Mutating a minibinder against S-adenosylmethionine decarboxylase

The target is S-adenosylmethionine decarboxylase from Bacteroidota, an enzyme of polyamine synthesis; the sequence may cover just one domain. Its binding site combines helical surface with neighbouring loops.

Target: MSYIPGLHILAEIITEEQYLLEEFSSLKEYLNELVKRYELTEVGQVFHNFQPAGFTGVLCLTESHISIHTWPENHLLTLDIYLSNYQKQNDQKARDIFENLKIFFRAKSFNVQEIKR

Starting binder, 94 residues: SEELREAEELKAAYDKLRELKTAAYQNRDDIEKAKELLEKTKKAAEELKAALERFLRKFPNGEEAELMKGMYIVVLAKEESLEEFERKLEAAEQ

Predicted complex (target, then binder):
């Protein structure tokens, strides 16, 4: 059986709503809802707030991960979504999660790259 | 609309809260000044929390409701963070 590459979404999002980039609690709650909605299996998460503002966070999944790092002074966040295709096709699920995160962050603009690995 | 105008006022209040918190942190080595700014920050957070509660009761299904719910959650978390910062300032004073 050969390895089937998963979809790795790499993105930068610009938002005018800086408060979404300053403290992780609202995002953490939203991600927990997405995990349930998309039937993902979480094995752990780490979130850290920087002072005076900004955060980093990683959601570790059995399928792989979602990570976010923010730069509030630049109105910017960087985002990784990586879902493996081990037992089922997850490419569309990864894209759907990205669409949901664009909505959550009120994306004004974004750059995105998709890599199969 | 009345909703959009009130939402813009809440965003402006949040910006003021951000400025106060940033100033408190930047002055953390001047304990008396940091404590003064922290008290102003805590008051601004309490006022914004109350205003957000009123907004969400008034416009529970409005166009800005989801964004303002997010802001409310952030303000609640910031109140906890401000208490932790206060404890650190008090410890440094000892």
């Amino acid at each position: 059986m050969s390895y089937i590459p998963g979809l790795h979404i790499l993105a930068e999002i610009i938002t005018e709503e800086q408060y979404l980039l300053e403290e992780f609690s609202s995002l953490k709650e939203y991600l927990n809802e997405l995990v349930k909605r998309y039937e993902l299996t979480e094995v752990g998460q780490v979130f850290h707030n920087f002072q005076p503002a900004g955060f980093t966070g990683v959601l570790c999944l059995t399928e792989s991960h979602i990570s976010i790092h923010t730069w509030p002074e630049n109105h910017l966040l960087t985002l990784d979504i990586y879902l493996s295709n081990y037992q089922k096709q997850n490419d569309q699920k990864a894209r759907d999660i990205f669409e949901n995160l664009k909505i959550f962050f009120r994306a004004k603009s974004f750059n995105v790259q998709e890599i199969k690995r | 609309s009345e909703e959009l105008r009130e939402a813009e006022e809440l965003k402006a209040a949040y910006d003021k809260l951000r400025e106060l918190k940033t100033a408190a942190y930047q002055n953390r080595d001047d304990i008396e000044k940091a404590k003064e700014l922290l008290e102003k920050t805590k008051k601004a957070a309490e006022e914004l929390k109350a205003a957000l509660e009123r907004f969400l009761r008034k416009f529970p299904n409005g166009e800005e409701a989801e964004l303002m719910k997010g802001m409310y959650i952030v303000v609640l978390a910031k109140e906890e963070s401000l208490e932790e910062f206060e404890r650190k300032l008090e410890a440094a004073e000892q």

The binder meets the site with its first and third helices. All structures and outcomes here are computed, and none comes from a binding measurement. Each mutant is compared with its parent, the best design so far.

Q: What does mutating binder Lys11 to Tyr do?

A: Lys11 forms a salt bridge with target Glu17. Predicted affinity falls, and the mutation is dropped. The mutant cannot be placed reliably on the target, so the cause is uncertain, though tyrosine lacks the charge to pair with glutamate.

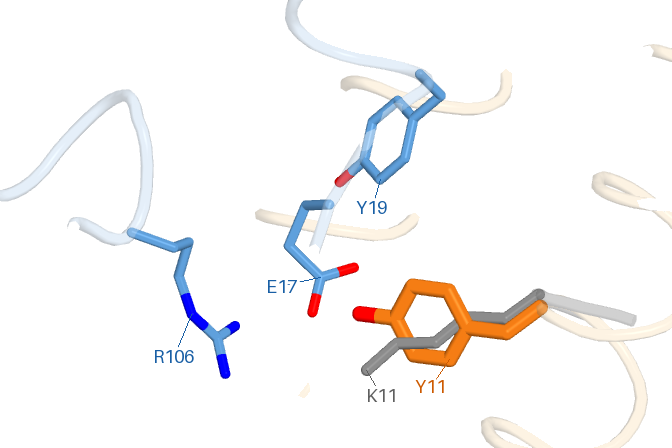
Lys11 to Tyr near Glu17, Tyr19 and Arg106, with the old side chain gray, the new one orange and target residues blue. Only one of the repeated predictions is pictured each time, with dashes for its possible hydrogen bonds; the text goes by what most predictions agree on, which may be fewer bonds.

Q: How does binder Ser81 to Pro fare?

A: Ser81, in the third helix, only grazes target Gln51. The prediction is about level, so the parent stays. The mutant's modelled position is unreliable, making this weak evidence that the helix tolerates proline.

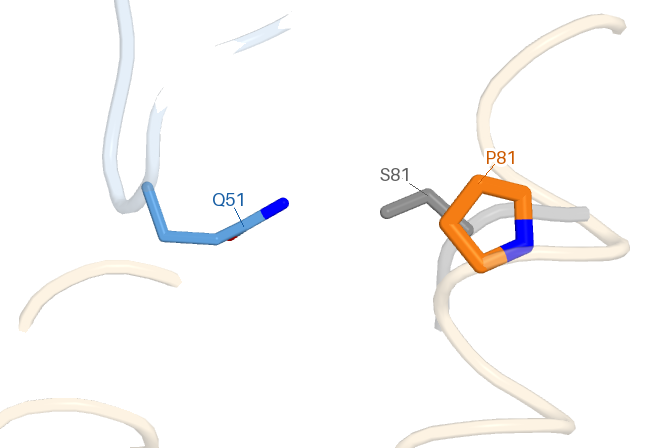
Ser81 to Pro, with target Gln51.

Q: What about binder Thr22 to Ile?

A: Thr22, in the first helix, rests against target Pro52. Predicted affinity hardly moves, and threonine stays. Isoleucine makes the same contact, suggesting that either branched side chain serves.

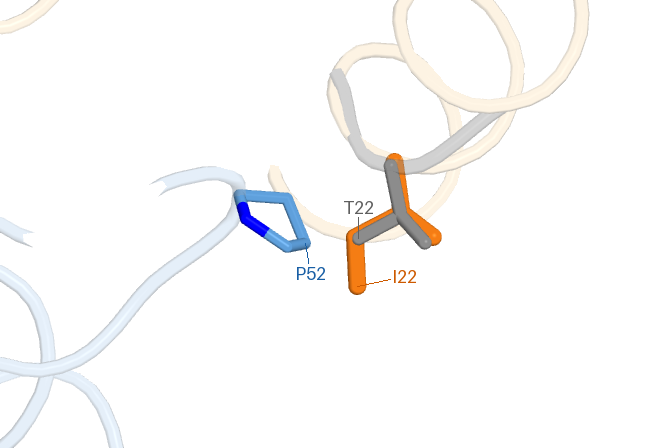
Thr22 to Ile, with target Pro52.

Q: What follows from binder Gly70 to Lys?

A: Gly70, in the third helix, has only glancing contact with target Tyr19 and Ser26. The mutant comes out far ahead in the prediction and becomes the parent. Lysine lies against target Leu20 and Phe104 and hydrogen bonds to the Phe104 backbone, while binder Leu67 loses its backbone hydrogen bond to target Tyr19. The long side chain probably fills empty space and anchors its charged tip beyond.

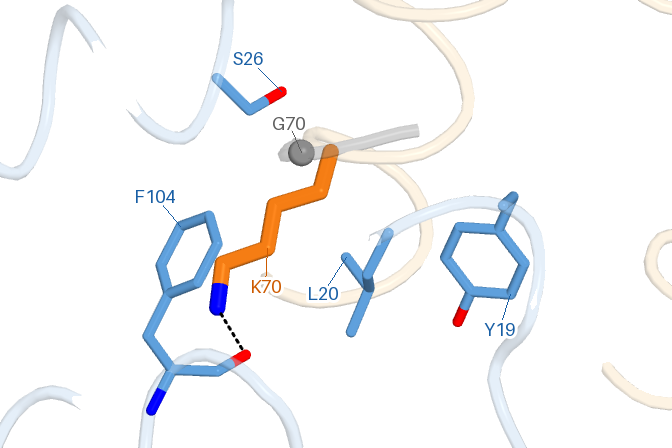
Gly70 to Lys, with target Tyr19, Leu20, Ser26 and Phe104.

Q: And binder Leu67 to Val?

A: Leu67, a turn earlier, packs against target Arg106. The mutant is less likely to bind, by the model, so leucine stays. Valine touches target Tyr19 and Arg106 and restores the backbone hydrogen bond, while binder Arg18 gains contact with target Gln18. These contacts do not explain the loss; valine's weaker preference for helices might.

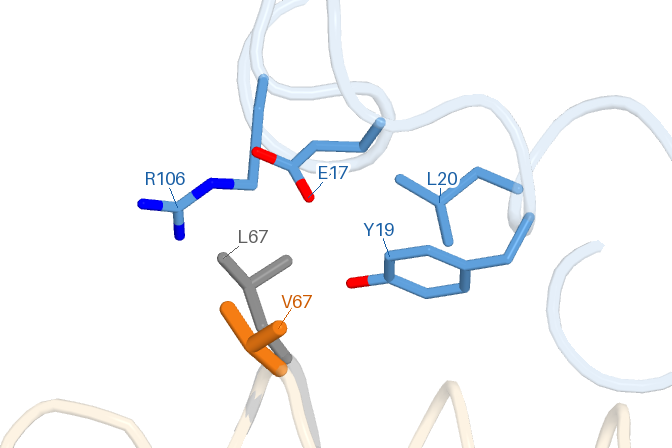
Leu67 to Val, with target Glu17, Tyr19, Leu20 and Arg106.

Q: What happens with binder Ile73 to Met?

A: Ile73, in the third helix, leans on target Ser25. The prediction is essentially unchanged, and the parent stands. Methionine just brushes target Ser25, Ser26 and Glu29, so a close fit here seems optional.

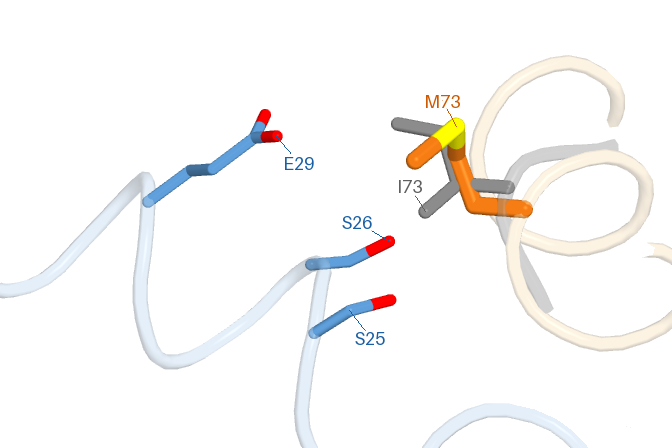
Ile73 to Met, with target Ser25, Ser26 and Glu29.

Q: How does binder Tyr14 to Phe compare?

A: Tyr14, in the first helix, packs against target Tyr19 and Glu22 and hydrogen bonds to Glu22. Predicted affinity falls, so tyrosine remains. Phenylalanine keeps the packing, and binder Arg18 gains contact with target Gln18, but the hydrogen bond is gone. The hydroxyl probably matters as a partner for the carboxylate.

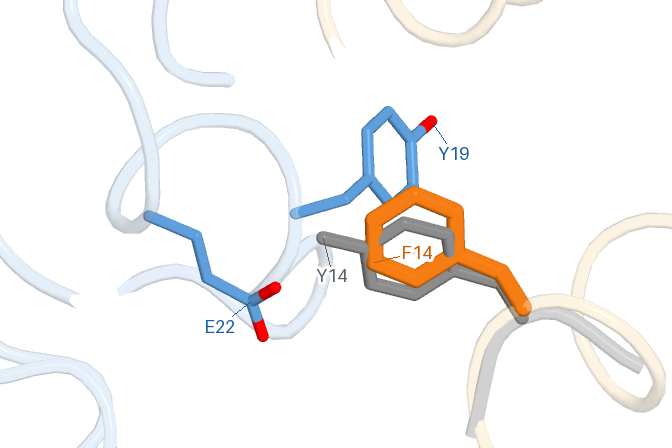
Tyr14 to Phe, with target Tyr19 and Glu22.

Q: What comes of binder Lys21 to Trp?

A: Lys21, in the first helix, hydrogen bonds to target Gln51 and the Pro52 backbone. By the model, the mutant is much more likely to bind, and it becomes the parent. Tryptophan keeps the backbone bond and adds packing on Pro52. Binder Arg18 gains contact with target Gln18, while binder Lys78 loses a salt bridge to target Glu22. The indole likely suits this loop because it can both cover proline and donate a hydrogen bond.

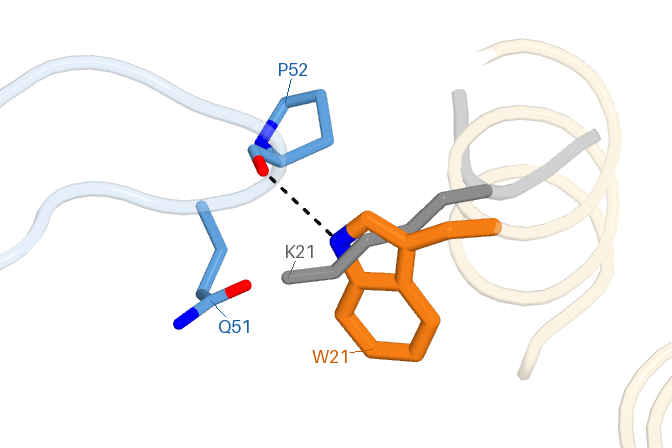
Lys21 to Trp, with target Gln51 and Pro52.

Q: What about binder Tyr25 to Thr?

A: Tyr25, a turn further along, lies against target Gln51 and Pro52. The mutant comes out behind in the prediction and is set aside. Threonine scarcely reaches either residue, and is presumably too short to cover the loop.

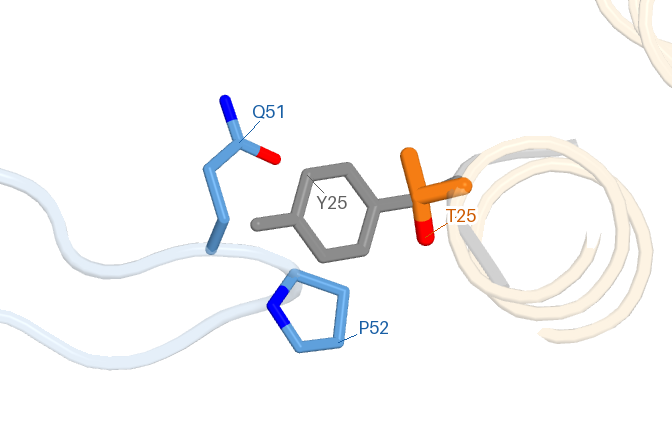
Tyr25 to Thr, with target Gln51 and Pro52.

Q: What does binder Ile73 to Lys do?

A: In this parent, Ile73 touches target Ser25 and Ser26. Predicted affinity holds roughly steady, so isoleucine stays. Lysine forms a salt bridge with target Glu29, but other contacts rearrange and binder Lys70 loses its hydrogen bond to target Phe104. Gains and losses may cancel.

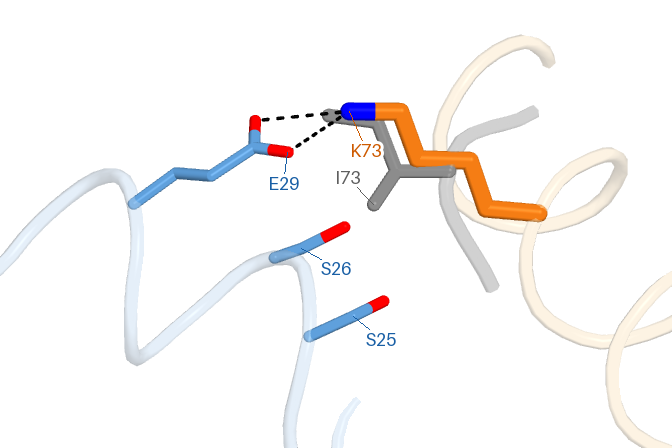
Ile73 to Lys, with target Ser25, Ser26 and Glu29.

Q: How does binder Val74 to Ile fare?

A: Val74, in the third helix, is only loosely in touch with target Tyr19, Glu23 and Ser26. Predicted affinity rises, and this mutant becomes the parent. Isoleucine settles against target Tyr19, Leu20 and Ser26, its extra carbon apparently closing a gap beside hydrophobic side chains.

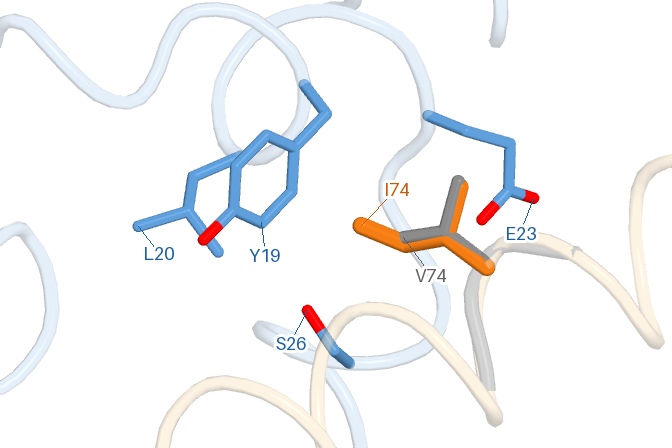
Val74 to Ile, with target Tyr19, Leu20, Glu23 and Ser26.

Q: What happens with binder Lys70 to Ala?

A: Lys70 now packs against target Leu20, Ser26 and Phe104 and hydrogen bonds to the Phe104 backbone. Predicted affinity falls sharply, so lysine stays. Alanine makes no consistent target contact and the binder shifts position, suggesting that lysine helps hold it in place.

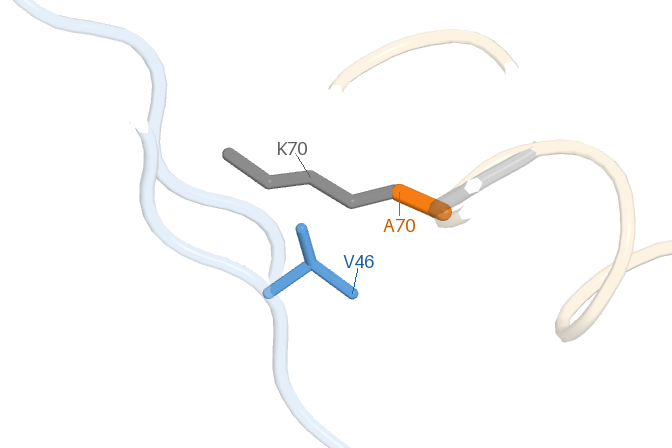
Lys70 to Ala, with the old binder laid onto the new pose and target Val46 drawn.

Q: And binder Arg18 to Gln?

A: Arg18, in the first helix, touches target Gln18 and Glu22 and forms a salt bridge with Glu22. The mutant falls behind in the prediction and is dropped. Glutamine still touches Glu22 and hydrogen bonds to the target's Pro52 backbone. Binder Thr22 gains contact with Pro52, while binder Ala77 leaves target Glu23. The new contacts probably cannot replace the charge pair.

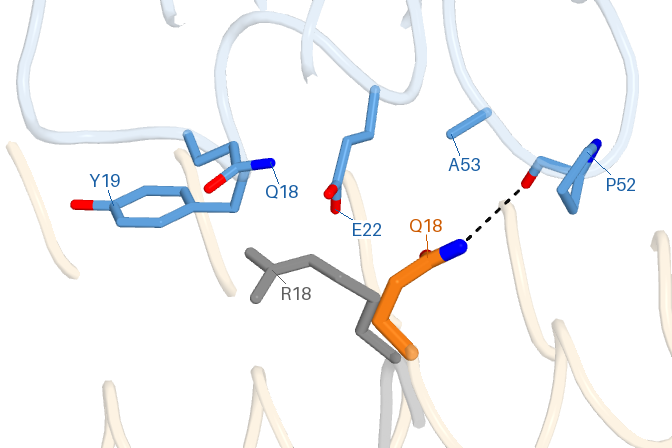
Binder Arg18 to Gln, with target Gln18, Tyr19, Glu22, Pro52 and Ala53.

Q: What follows from binder Lys70 to Leu?

A: Lys70 combines packing with its hydrogen bond to target Phe104. The mutant is far less likely to bind, by the model, and the parent stands. Leucine still touches target Leu20, Ser26 and Phe104 but cannot make that bond, so hydrophobic bulk alone appears insufficient.

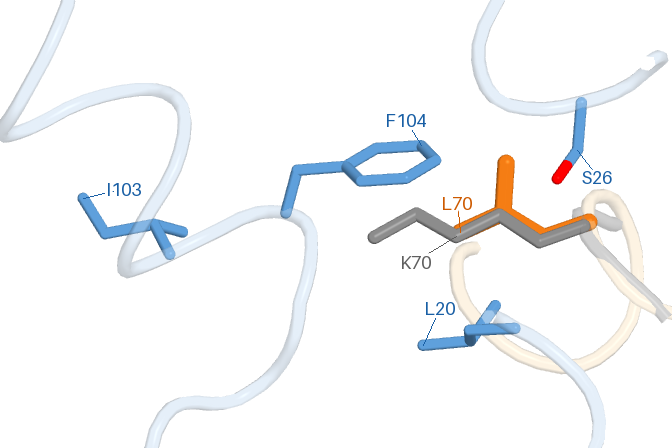
Lys70 to Leu, with target Leu20, Ser26, Ile103 and Phe104.

Q: How does binder Ile73 to Ala compare?

A: Ile73 rests on target Ser25 and Ser26. Predicted affinity falls, and isoleucine is kept. Alanine hardly meets either serine, and binder Ile74 loses contact with Ser26. Since methionine and lysine are tolerated in earlier parents, this position seems to need some size more than a particular chemistry.

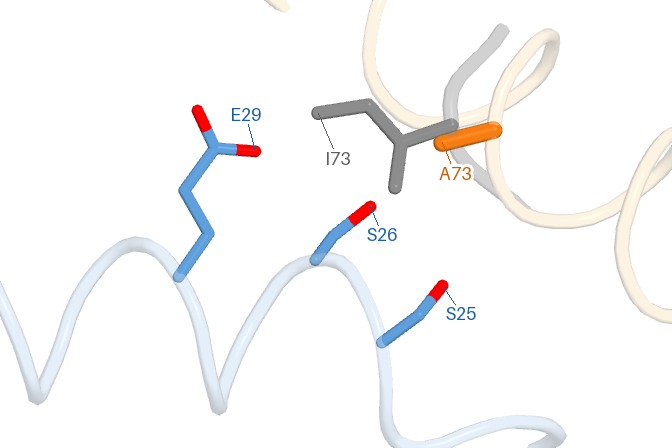
Ile73 to Ala, with target Ser25, Ser26 and Glu29.

Q: What comes of binder Lys70 to Gln?

A: Lys70 runs past target Leu20 and Ser26 to bond with the Phe104 backbone. The mutant comes out behind in the prediction, though by less than alanine or leucine, and is not kept. Glutamine preserves both packing and bond, and binder Leu67 regains its backbone hydrogen bond to target Tyr19. The contacts alone do not explain the loss; lysine's charge or reach may make it a better partner for the backbone carbonyl.

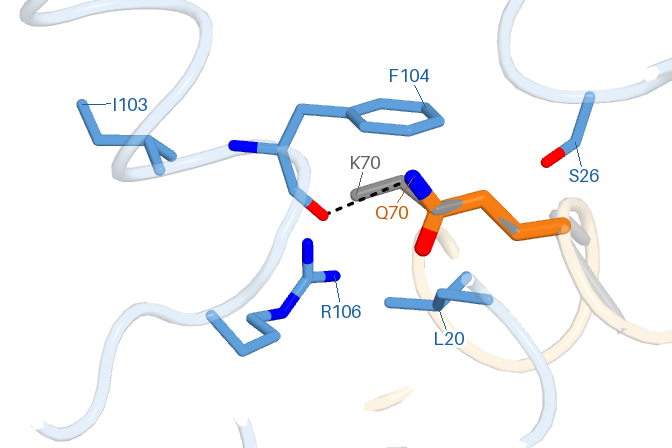
Lys70 to Gln, with target Leu20, Ser26, Ile103, Phe104 and Arg106.

Q: What about binder Lys70 to Ile?

A: Lys70 contacts target Leu20, Ser26 and Phe104, backbone included. Predicted affinity falls steeply, and lysine remains. Isoleucine touches the same residues without the hydrogen bond. Among other rearrangements, binder Ile73 leaves target Ser25 and Ser26, and binder Ile74 leaves target Leu20. As with leucine, the missing polar tip is a likely cause.

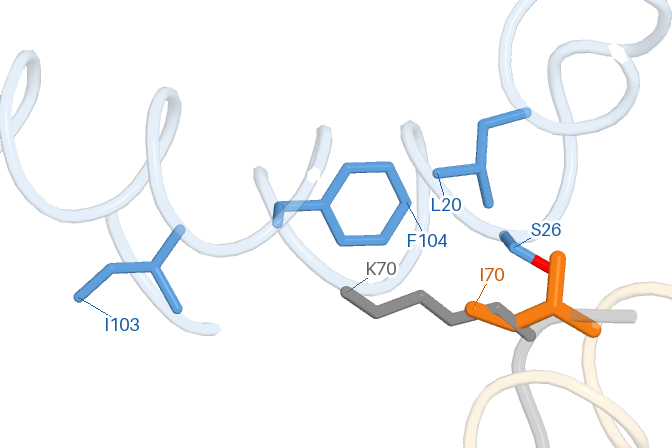
Lys70 to Ile, with target Leu20, Ser26, Ile103 and Phe104.

The best design carries Gly70 to Lys, Lys21 to Trp and Val74 to Ile. It comes out far ahead of the start in the prediction, with a confidently modelled interface.

Final binder: SEELREAEELKAAYDKLRELWTAAYQNRDDIEKAKELLEKTKKAAEELKAALERFLRKFPNGEEAELMKKMYIIVLAKEESLEEFERKLEAAEQ

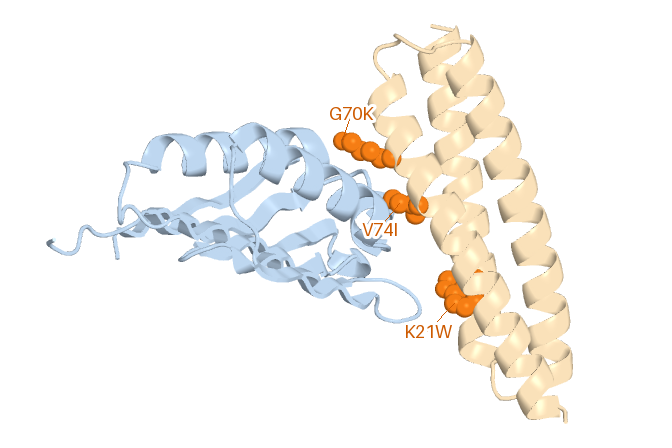
The final complex, with the target pale blue, the binder pale orange and side chains that differ from the start as orange spheres.

On the binder's third helix, the predictions favor a long, positively charged hydrogen bond donor at position 70, lying across target Leu20 and Phe104 and reaching the Phe104 backbone. Around it they favor isoleucine over valine at 74, leucine over valine at 67, and something larger than alanine at 73. Binder Glu64, paired with target Arg106, and Met71, against target Tyr19, also line the interface but are untested.

On the first helix, the predictions favor large aromatics, Trp21 and Tyr25, against the target's Gln51 and Pro52 loop. They also favor polar partners for the target's acidic residues: binder Tyr14 and Arg18 for Glu22 and, less certainly, binder Lys11 for Glu17. The changes to avoid, by the model, are removing those partners, shrinking the side chains at 25 or 73, and above all putting a small or purely hydrophobic residue at 70.